# Nanobody substitutions against a Fido domain-containing protein

Target, a Fido domain-containing protein from unclassified Candidatus Naiadarchaeales (possibly a single domain): MKFGLKKGDVLEINRALGGNLRSESSLDFAFTAAAEKSDRRKLALLWRAILIDHPFDDANKRTVAAITRLYAQAKGLKIEPNRLAKEILNVSKNNIHDLKTVERRIKYATTGN

Starting nanobody: QVQLQESGGGLVQPGGSLRLSCAASGRTGLFAFMSWFRQAPGKEREFVAVALKRFEETFYADSVQGRFTVSRDDAKNTVYLQMNSLKPEDTAVYYCAIRVLSGGSDYTDYWGQGTQVTVSS

Backbone model:
């Protein structure tokens, strides 16, 4: 199944998780850059935009976890919960900007059992 | 317009259980984002749990993970919060909320009046 997440979906998910939008600019850039890219590259752009640039005042990490679970569901993948939590923290703490690296961390968290 | 009504709060001993309900009336599509929040005396309101209908997924605050379970009854437009292994730290007013975009980047929030949960021996 195709991963069809829109900006509005991300905003509503964050809102449901207790956050509020602070700035749209990183998300706008991410969705523009994601145009015609693979679903995993699109998710990597969202990880970077949310975990590093903090477009929300709260629930940035939970929002990334939620959209990653939606990605896995759409692709028929399984989430390894401990790996997902660890990789989200690693990208956030270490300001990992390299998209190939972020994609590998997503793959590690979404192919485990 | 949406109205939310919580019920099921009460006094319970540590280790006990309670089940909260939140019934919604009004626009059906907004019920996809029904969340639980809580506010302890002197603290800010904090996220507790959500069941996302569209994605069939649930999310919890770290402090309640493994002890609380959120579920939905879409036929009744109702969301539930099963609270097990309750601790004194869970004492708070629990609120049901729908927090959605109303157009563009504008948000519309609907809150219930809350239900008191007190965990005390």
């Amino acid at each position: 199944m195709k991963f069809g997440l829109k900006k509005g979906d991300v905003l509503e998910i964050n809102r449901a998780l207790g956050g509020n939008l602070r700035s749209e600019s990183s998300l706008d850039f991410a969705f523009t850059a994601a145009a015609e890219k693979s679903d995993r590259r699109k998710l990597a752009l969202l990880w970077r935009a949310i975990l590093i640039d903090h477009p929300f005042d709260d629930a940035n990490k939970r929002t990334v976890a939620a959209i990653t679970r939606l990605y896995a569901q759409a692709k028929g993948l399984k989430i390894e919960p401990n790996r997902l939590a660890k990789e989200i923290l690693n990208v956030s703490k270490n300001n990992i900007h390299d998209l190939k690296t972020v994609e590998r961390r997503i793959k590690y968290a979404t192919t485990g059992n | 317009q949406v109205q939310l009504q919580e019920s099921g709060g009460g006094l319970v001993q540590p280790g006990g259980s309670l089940r909260l309900s939140c019934a919604a009336s009004g626009r059906t599509g907004l019920f996809a984002f029904m969340s639980w929040f809580r506010q302890a005396p002197g603290k800010e309101r904090e996220f507790v749990a959500v069941a996302l209908k569209r994605f069939e997924e649930t999310f919890y605050a770290d402090s309640v993970q493994g002890r609380f379970t959120v579920s939905r009854d879409d036929a009744k437009n109702t969301v539930y919060l099963q609270m097990n292994s309750l601790k004194p730290e869970d004492t708070a007013v629990y609120y049901c909320a729908i927090r959605v975009l109303s157009g563009g980047s504008d948000y519309t929030d609907y809150w219930g009046q809350g239900t008191q949960v007190t965990v005390s021996s």

The target site was mostly helical, with nonpolar Ile13, Ala16, Leu17, Ala66 and Leu70 among charged Asp9, Glu12, Arg15 and Arg69. Numbering is sequential along each chain, with no antibody scheme applied. Every structure and outcome here was computed, and none was measured. Each round modified the parent sequence, meaning the best design up to that point.

## CDR2 and neighbouring CDR3 positions

Round 1, p.Phe59Asp in CDR2, was predicted to be very harmful. Phe59 had rested against target Leu17, Ala66 and Arg69, and the variant could not be placed reliably. A small carboxylate was probably poor cover for this largely nonpolar patch.

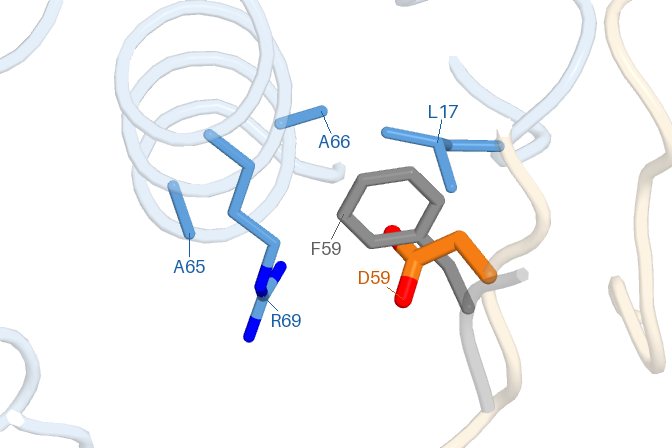
p.Phe59Asp by target Leu17, Ala66 and Arg69, with the old side chain gray, the new one orange and target residues blue. These views use one predicted model apiece and draw its polar contacts as dashes; a bond that most other predictions lack is treated as absent in the text.

Round 2 combined p.Arg54Tyr in CDR2 with p.Val100Glu and p.Leu101Phe in CDR3, and came out far behind in the prediction. Arg54 had formed a salt bridge with target Asp9, Val100 had grazed target Arg15, and Leu101 had contacted target Gly8, Leu11 and Glu12. No dependable pose emerged, and the three effects could not be separated.

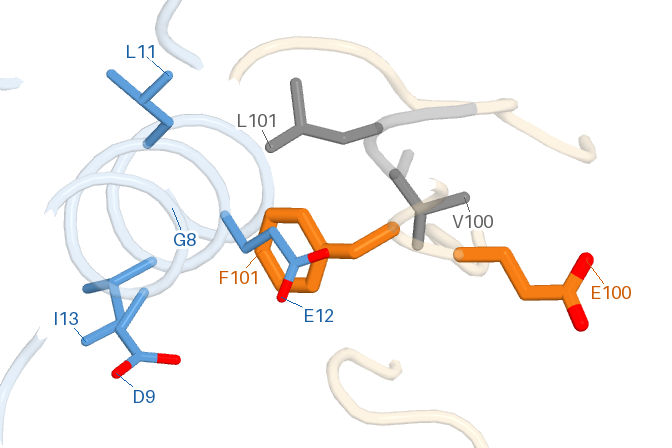
p.Leu101Phe and p.Val100Glu laid onto the parent's pose, near target Gly8, Leu11 and Glu12.

With p.Arg54Leu alone in round 3, predicted affinity decreased sharply. Leucine cannot pair with target Asp9, and the binding pose became uncertain, suggesting that the salt bridge was an anchor.

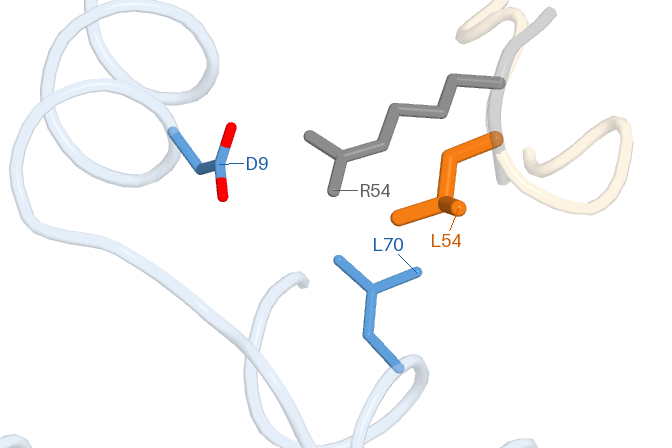
p.Arg54Leu laid onto the parent's pose, near target Asp9 and Leu70.

Round 4, p.Thr58Lys in CDR2, ranked worse. Thr58 had hydrogen-bonded to target Arg69 through its backbone, which lysine could also supply, so the contacts did not explain why the pose became unreliable.

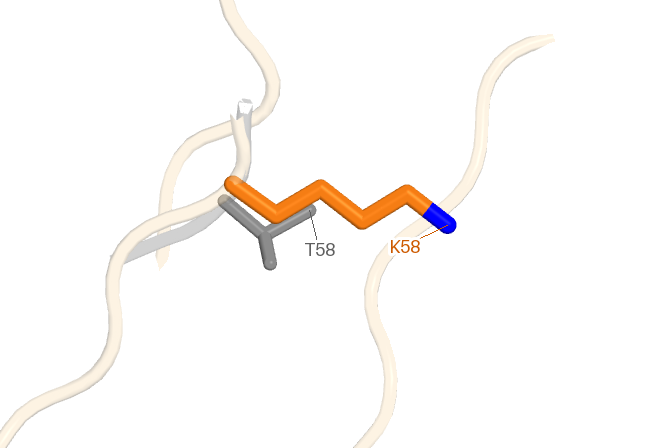
p.Thr58Lys, with no target residue close enough to draw.

In round 5, p.Phe59Glu was expected to reduce affinity greatly. The longer acid also gave no trustworthy pose. A possible charge pair with target Arg69 apparently could not replace the ring's packing on target Leu17 and Ala66.

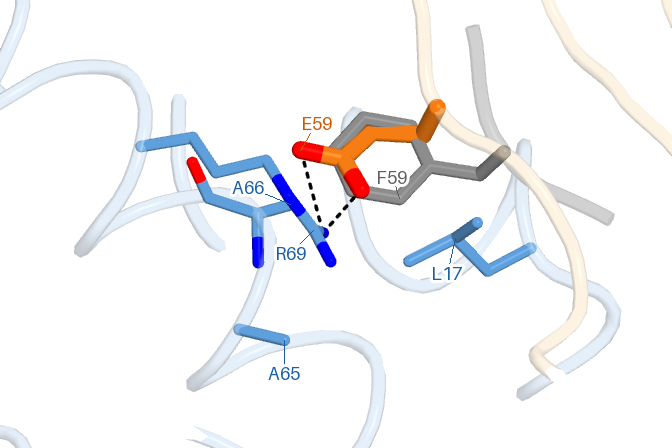
p.Phe59Glu by target Leu17, Ala65, Ala66 and Arg69.

Round 6, p.Glu57Phe in CDR2, came out ahead in the prediction and became the parent sequence. Glu57 had touched target Leu70 and formed a salt bridge with target Arg69, whereas the ring lay against both and reached target Ala66.

Binder Phe59 added contacts with target Arg62 and Ala65, and framework Phe37 with target Leu17. The extra packing seemed to outweigh losing the salt bridge, binder Thr58's hydrogen bond and binder Phe55's contact with target Ile13.

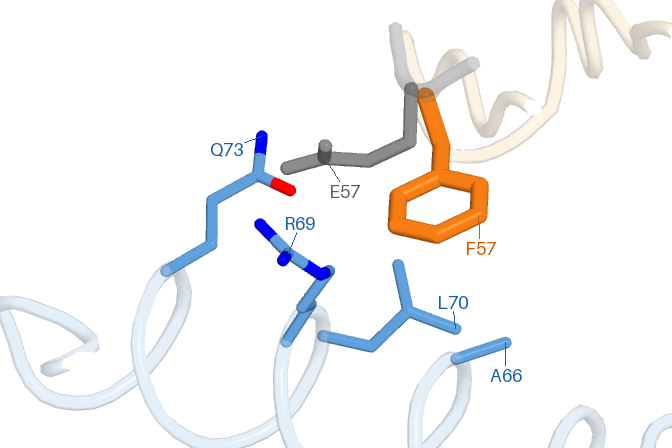
p.Glu57Phe by target Ala66, Arg69 and Leu70.

## Around target Ile13, Arg15 and Ala16

Predicted affinity decreased in round 7 with p.Ser35Asn in CDR1. Asparagine kept serine's hydrogen bond to the backbone of target Ala16, but binder Phe37 lost contact with target Leu17. The larger side chain may have disturbed a close fit.

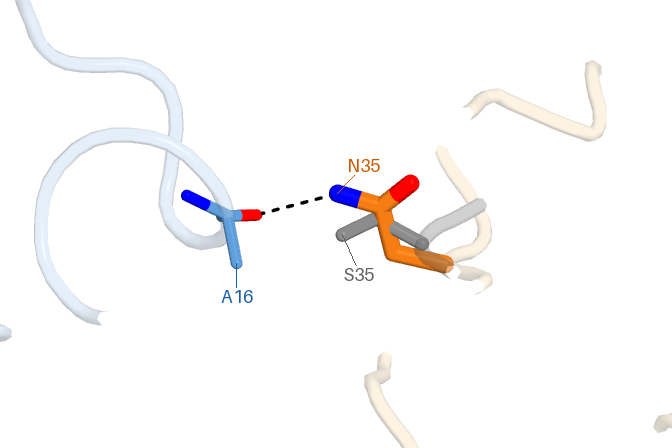
p.Ser35Asn beside target Ala16.

Round 8 brought together p.Phe55Leu and p.Phe57Gly in CDR2 and p.Ser105Thr in CDR3, and ranked far worse. Phe55 had covered target Leu5, Asp9 and Leu70, Phe57 had covered target Ala66, Arg69 and Leu70, and Ser105 had hydrogen-bonded to target Glu24. Removing two rings plausibly cost the variant a well-defined pose, though no substitution was tested alone.

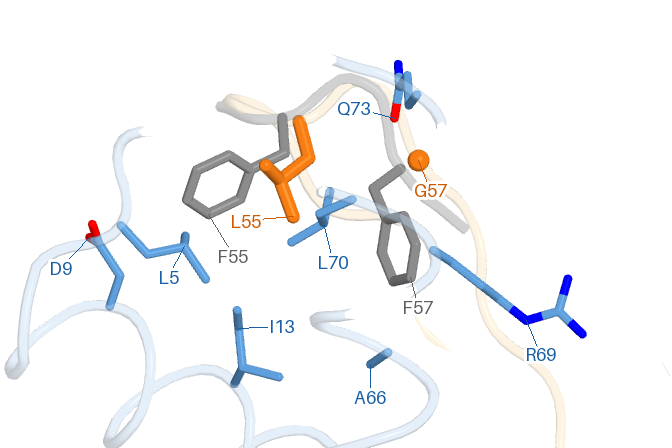
p.Phe55Leu and p.Phe57Gly laid onto the parent's pose, near target Leu5, Ala66, Arg69 and Leu70.

Round 9, p.Leu52Phe in CDR2 with p.Ser105Gly and p.Tyr107Lys in CDR3, was expected to enhance affinity, and all three were carried forward. Leu52 had only brushed target Ile13, while Phe52 settled against target Ile13 and Ala16. Gly105 gave up the bond to target Glu24. Lys107 kept tyrosine's contact with target Arg15, despite their like charges, but lost target Leu21. Fuller packing at position 52 was a plausible benefit, but the credit belonged to the set.

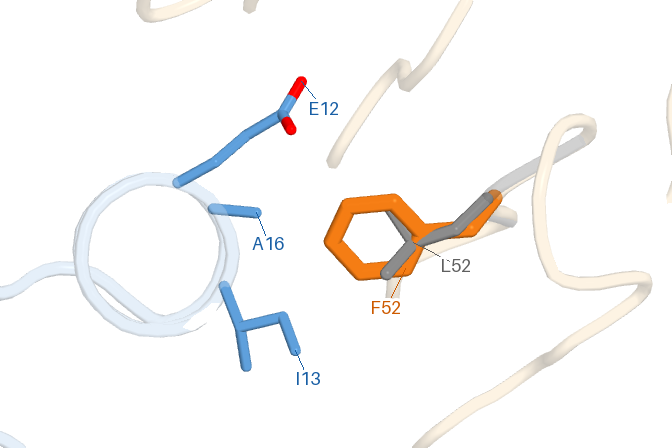
p.Leu52Phe by target Glu12, Ile13 and Ala16.

In round 10, p.Phe52Tyr with the CDR3 substitutions p.Arg99Glu and p.Val100Asn was predicted to be very harmful. Besides the Phe52 packing and Val100's marginal contact with target Arg15, this changed Arg99, which had lain along target Arg15 and hydrogen-bonded to its backbone, the target Gly19 backbone and target Asn20. No reliable pose showed which change mattered most.

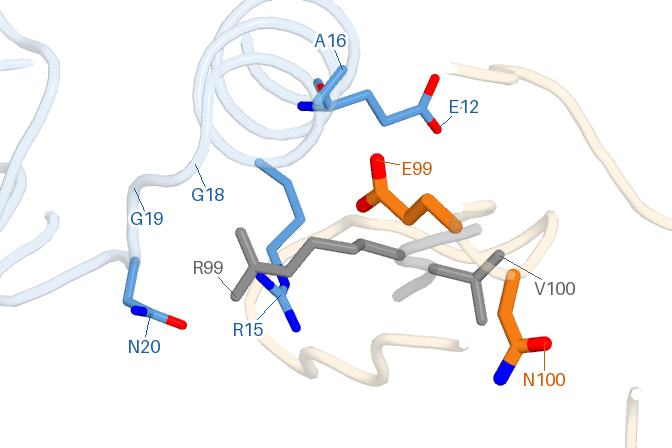
p.Arg99Glu and p.Val100Asn near target Glu12, Arg15, Gly19 and Asn20.

Round 11 tested p.Arg99Ser alone, and it came out far behind in the prediction. Serine made no lasting target contact, although binder Ala32 now touched target Glu12. Arginine's reach and hydrogen bonds were apparently worth more than any repulsion from target Arg15.

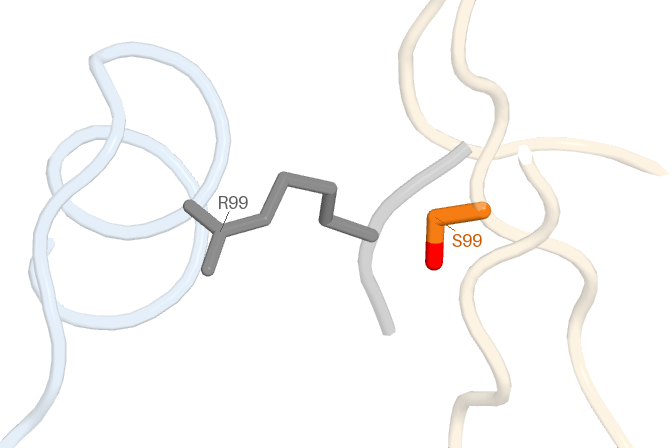
p.Arg99Ser with the old binder laid onto the new pose, and no target residue close enough to draw.

On its own, p.Phe52Tyr ranked worse in round 12. Tyrosine kept contact with target Ile13 and gained a hydrogen bond to target Asp9, but left target Ala16, which binder Val50 now touched. The hydroxyl may have drawn the ring out of a better nonpolar seat.

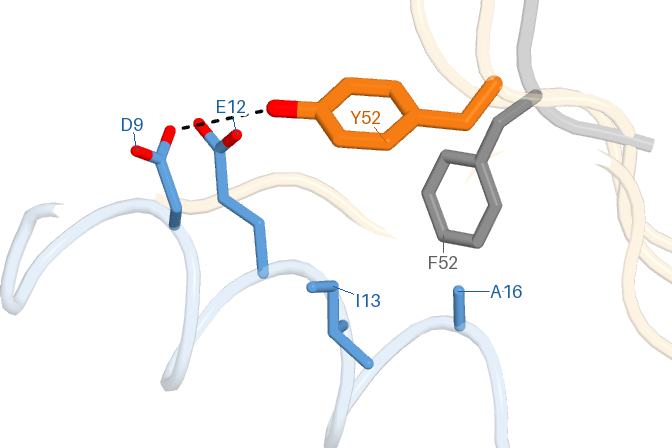
p.Phe52Tyr by target Asp9, Ile13 and Ala16.

## The Asp9 and Glu12 side of the target

Round 13, p.Phe55Tyr with p.Leu101Phe and p.Thr108Met in CDR3, was predicted to be harmless but no real help, so the parent sequence stayed. Tyr55 retained target Leu5, Ile13 and Leu70 and a backbone hydrogen bond to target Gln73, losing only target Asp9. Phe101 kept target Leu11 and added target Arg15, while Met108 lost threonine's faint contact with that arginine. The packing seemed broadly equivalent.

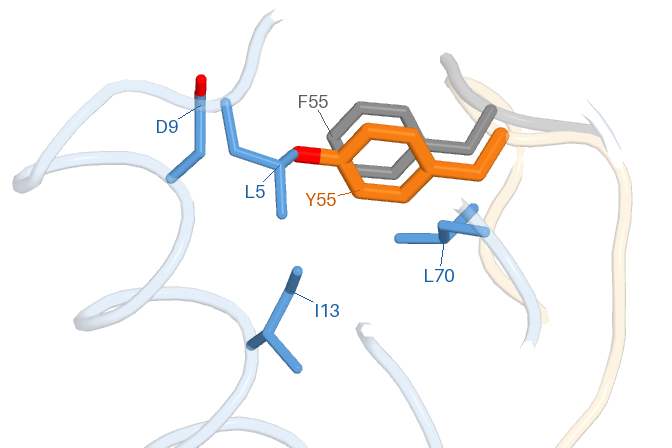
p.Phe55Tyr by target Leu5, Asp9, Ile13 and Leu70.

Predicted affinity increased in round 14 with p.Ala32Leu in CDR1, giving a new parent sequence. Alanine had made no consistent target contact, and leucine only skimmed target Glu12. However, binder Arg99 gained a salt bridge to that glutamate, so the benefit may have been indirect.

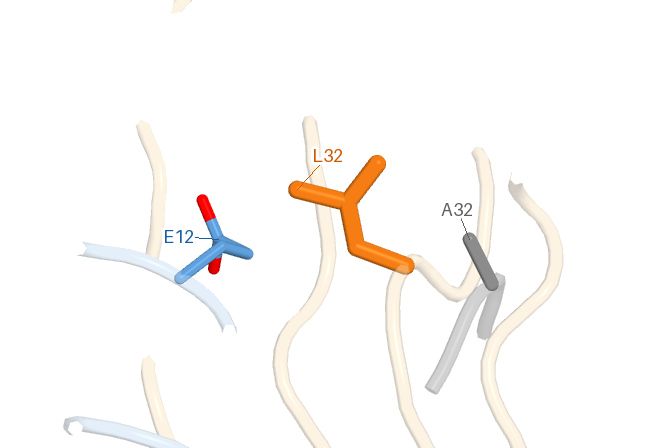
p.Ala32Leu beside target Glu12.

Round 15 applied p.Arg54Leu to this parent sequence and was expected to reduce affinity greatly. Arginine's packing and salt bridge with target Asp9 disappeared, and leucine found no stable partner. Binder Lys107 gained packing on target Glu12, apparently too little to compensate.

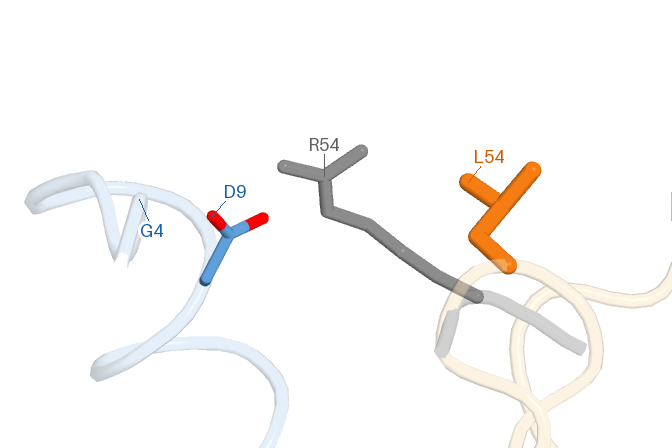
p.Arg54Leu near target Gly4 and Asp9.

Round 16, p.Phe33Thr in CDR1 with p.Phe52Ser and p.Arg54Ala, ranked far worse. It removed Phe33 from target Arg15 and Ala16, Phe52 from target Glu12, Ile13 and Ala16, and Arg54 from target Asp9. The smaller side chains probably offered too little grip, and the pose was uncertain.

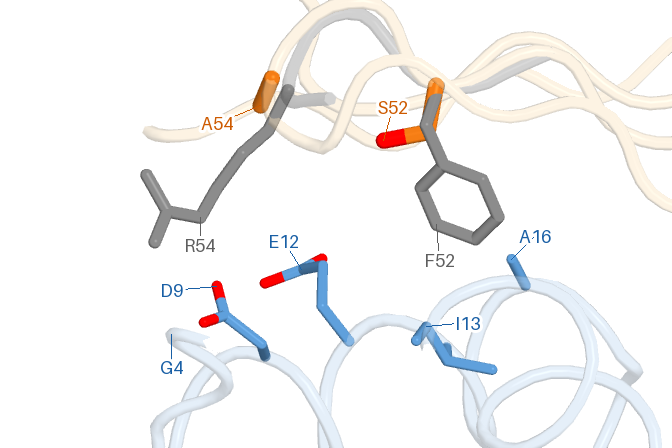
p.Arg54Ala and p.Phe52Ser laid onto the parent's pose, near target Asp9, Glu12, Ile13 and Ala16.

In round 17, p.Leu30Asp and p.Phe33Trp in CDR1 with p.Phe55Met came out about level in the prediction and were not kept. Neither residue at position 30 engaged the target. Trp33 preserved packing on target Arg15 and Ala16 and added a hydrogen bond to target Glu12. Met55 touched only target Ile13, giving up the ring's contacts, and binder Arg54 lost its packing on target Asp9. Gains and losses may have cancelled.

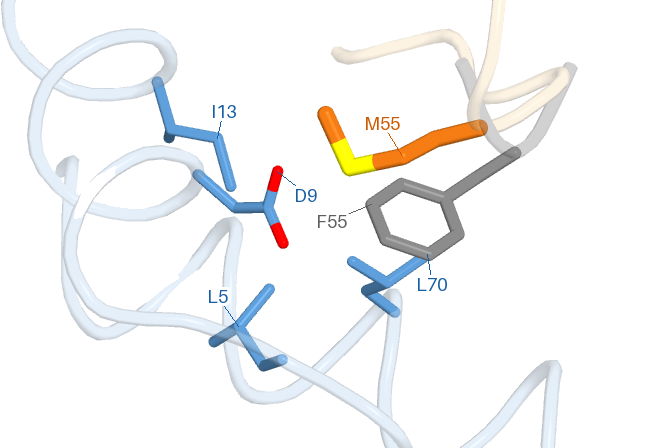
p.Phe55Met by target Leu5, Asp9, Ile13 and Leu70.

## The whole interface

The best design came from round 14 and carried p.Ala32Leu, p.Leu52Phe, p.Glu57Phe, p.Ser105Gly and p.Tyr107Lys. It ranked far better than the start, with a confidently predicted interface.

Final nanobody: QVQLQESGGGLVQPGGSLRLSCAASGRTGLFLFMSWFRQAPGKEREFVAVAFKRFEFTFYADSVQGRFTVSRDDAKNTVYLQMNSLKPEDTAVYYCAIRVLSGGGDKTDYWGQGTQVTVSS

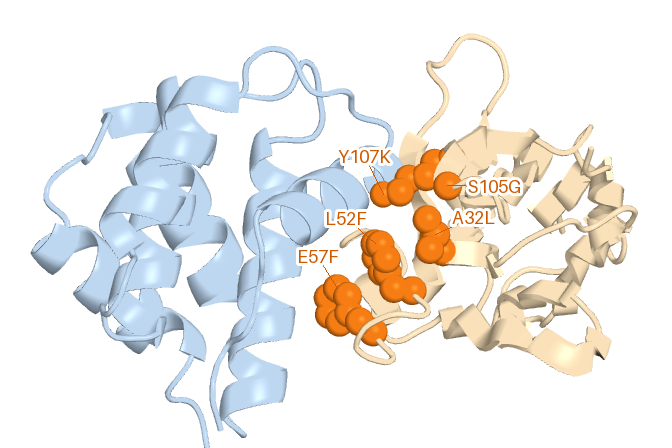
The final complex, with the target pale blue, the binder pale orange and side chains that differ from the start as orange spheres.

The predictions favored an aromatic CDR2, with Phe57 and Phe59 over target Leu17, Ala66, Arg69 and Leu70, and Phe52 on target Ile13 and Ala16. Framework Phe37 and Phe47 added cover on target Leu17. Binder positions 33 and 55 looked more flexible, accepting other large side chains, though only in combined substitutions.

Around that core, the modelled interface relied on charge pairs: binder Arg54 with target Asp9, binder Arg99 and Lys107 with target Glu12, and binder Asp109 with target Arg15. The predictions also preferred leucine to alanine at binder position 32 and serine to asparagine at 35. They argued against acids at binder position 59, lysine at 58, tyrosine at 52 and, strongly, giving up Arg54 or Arg99.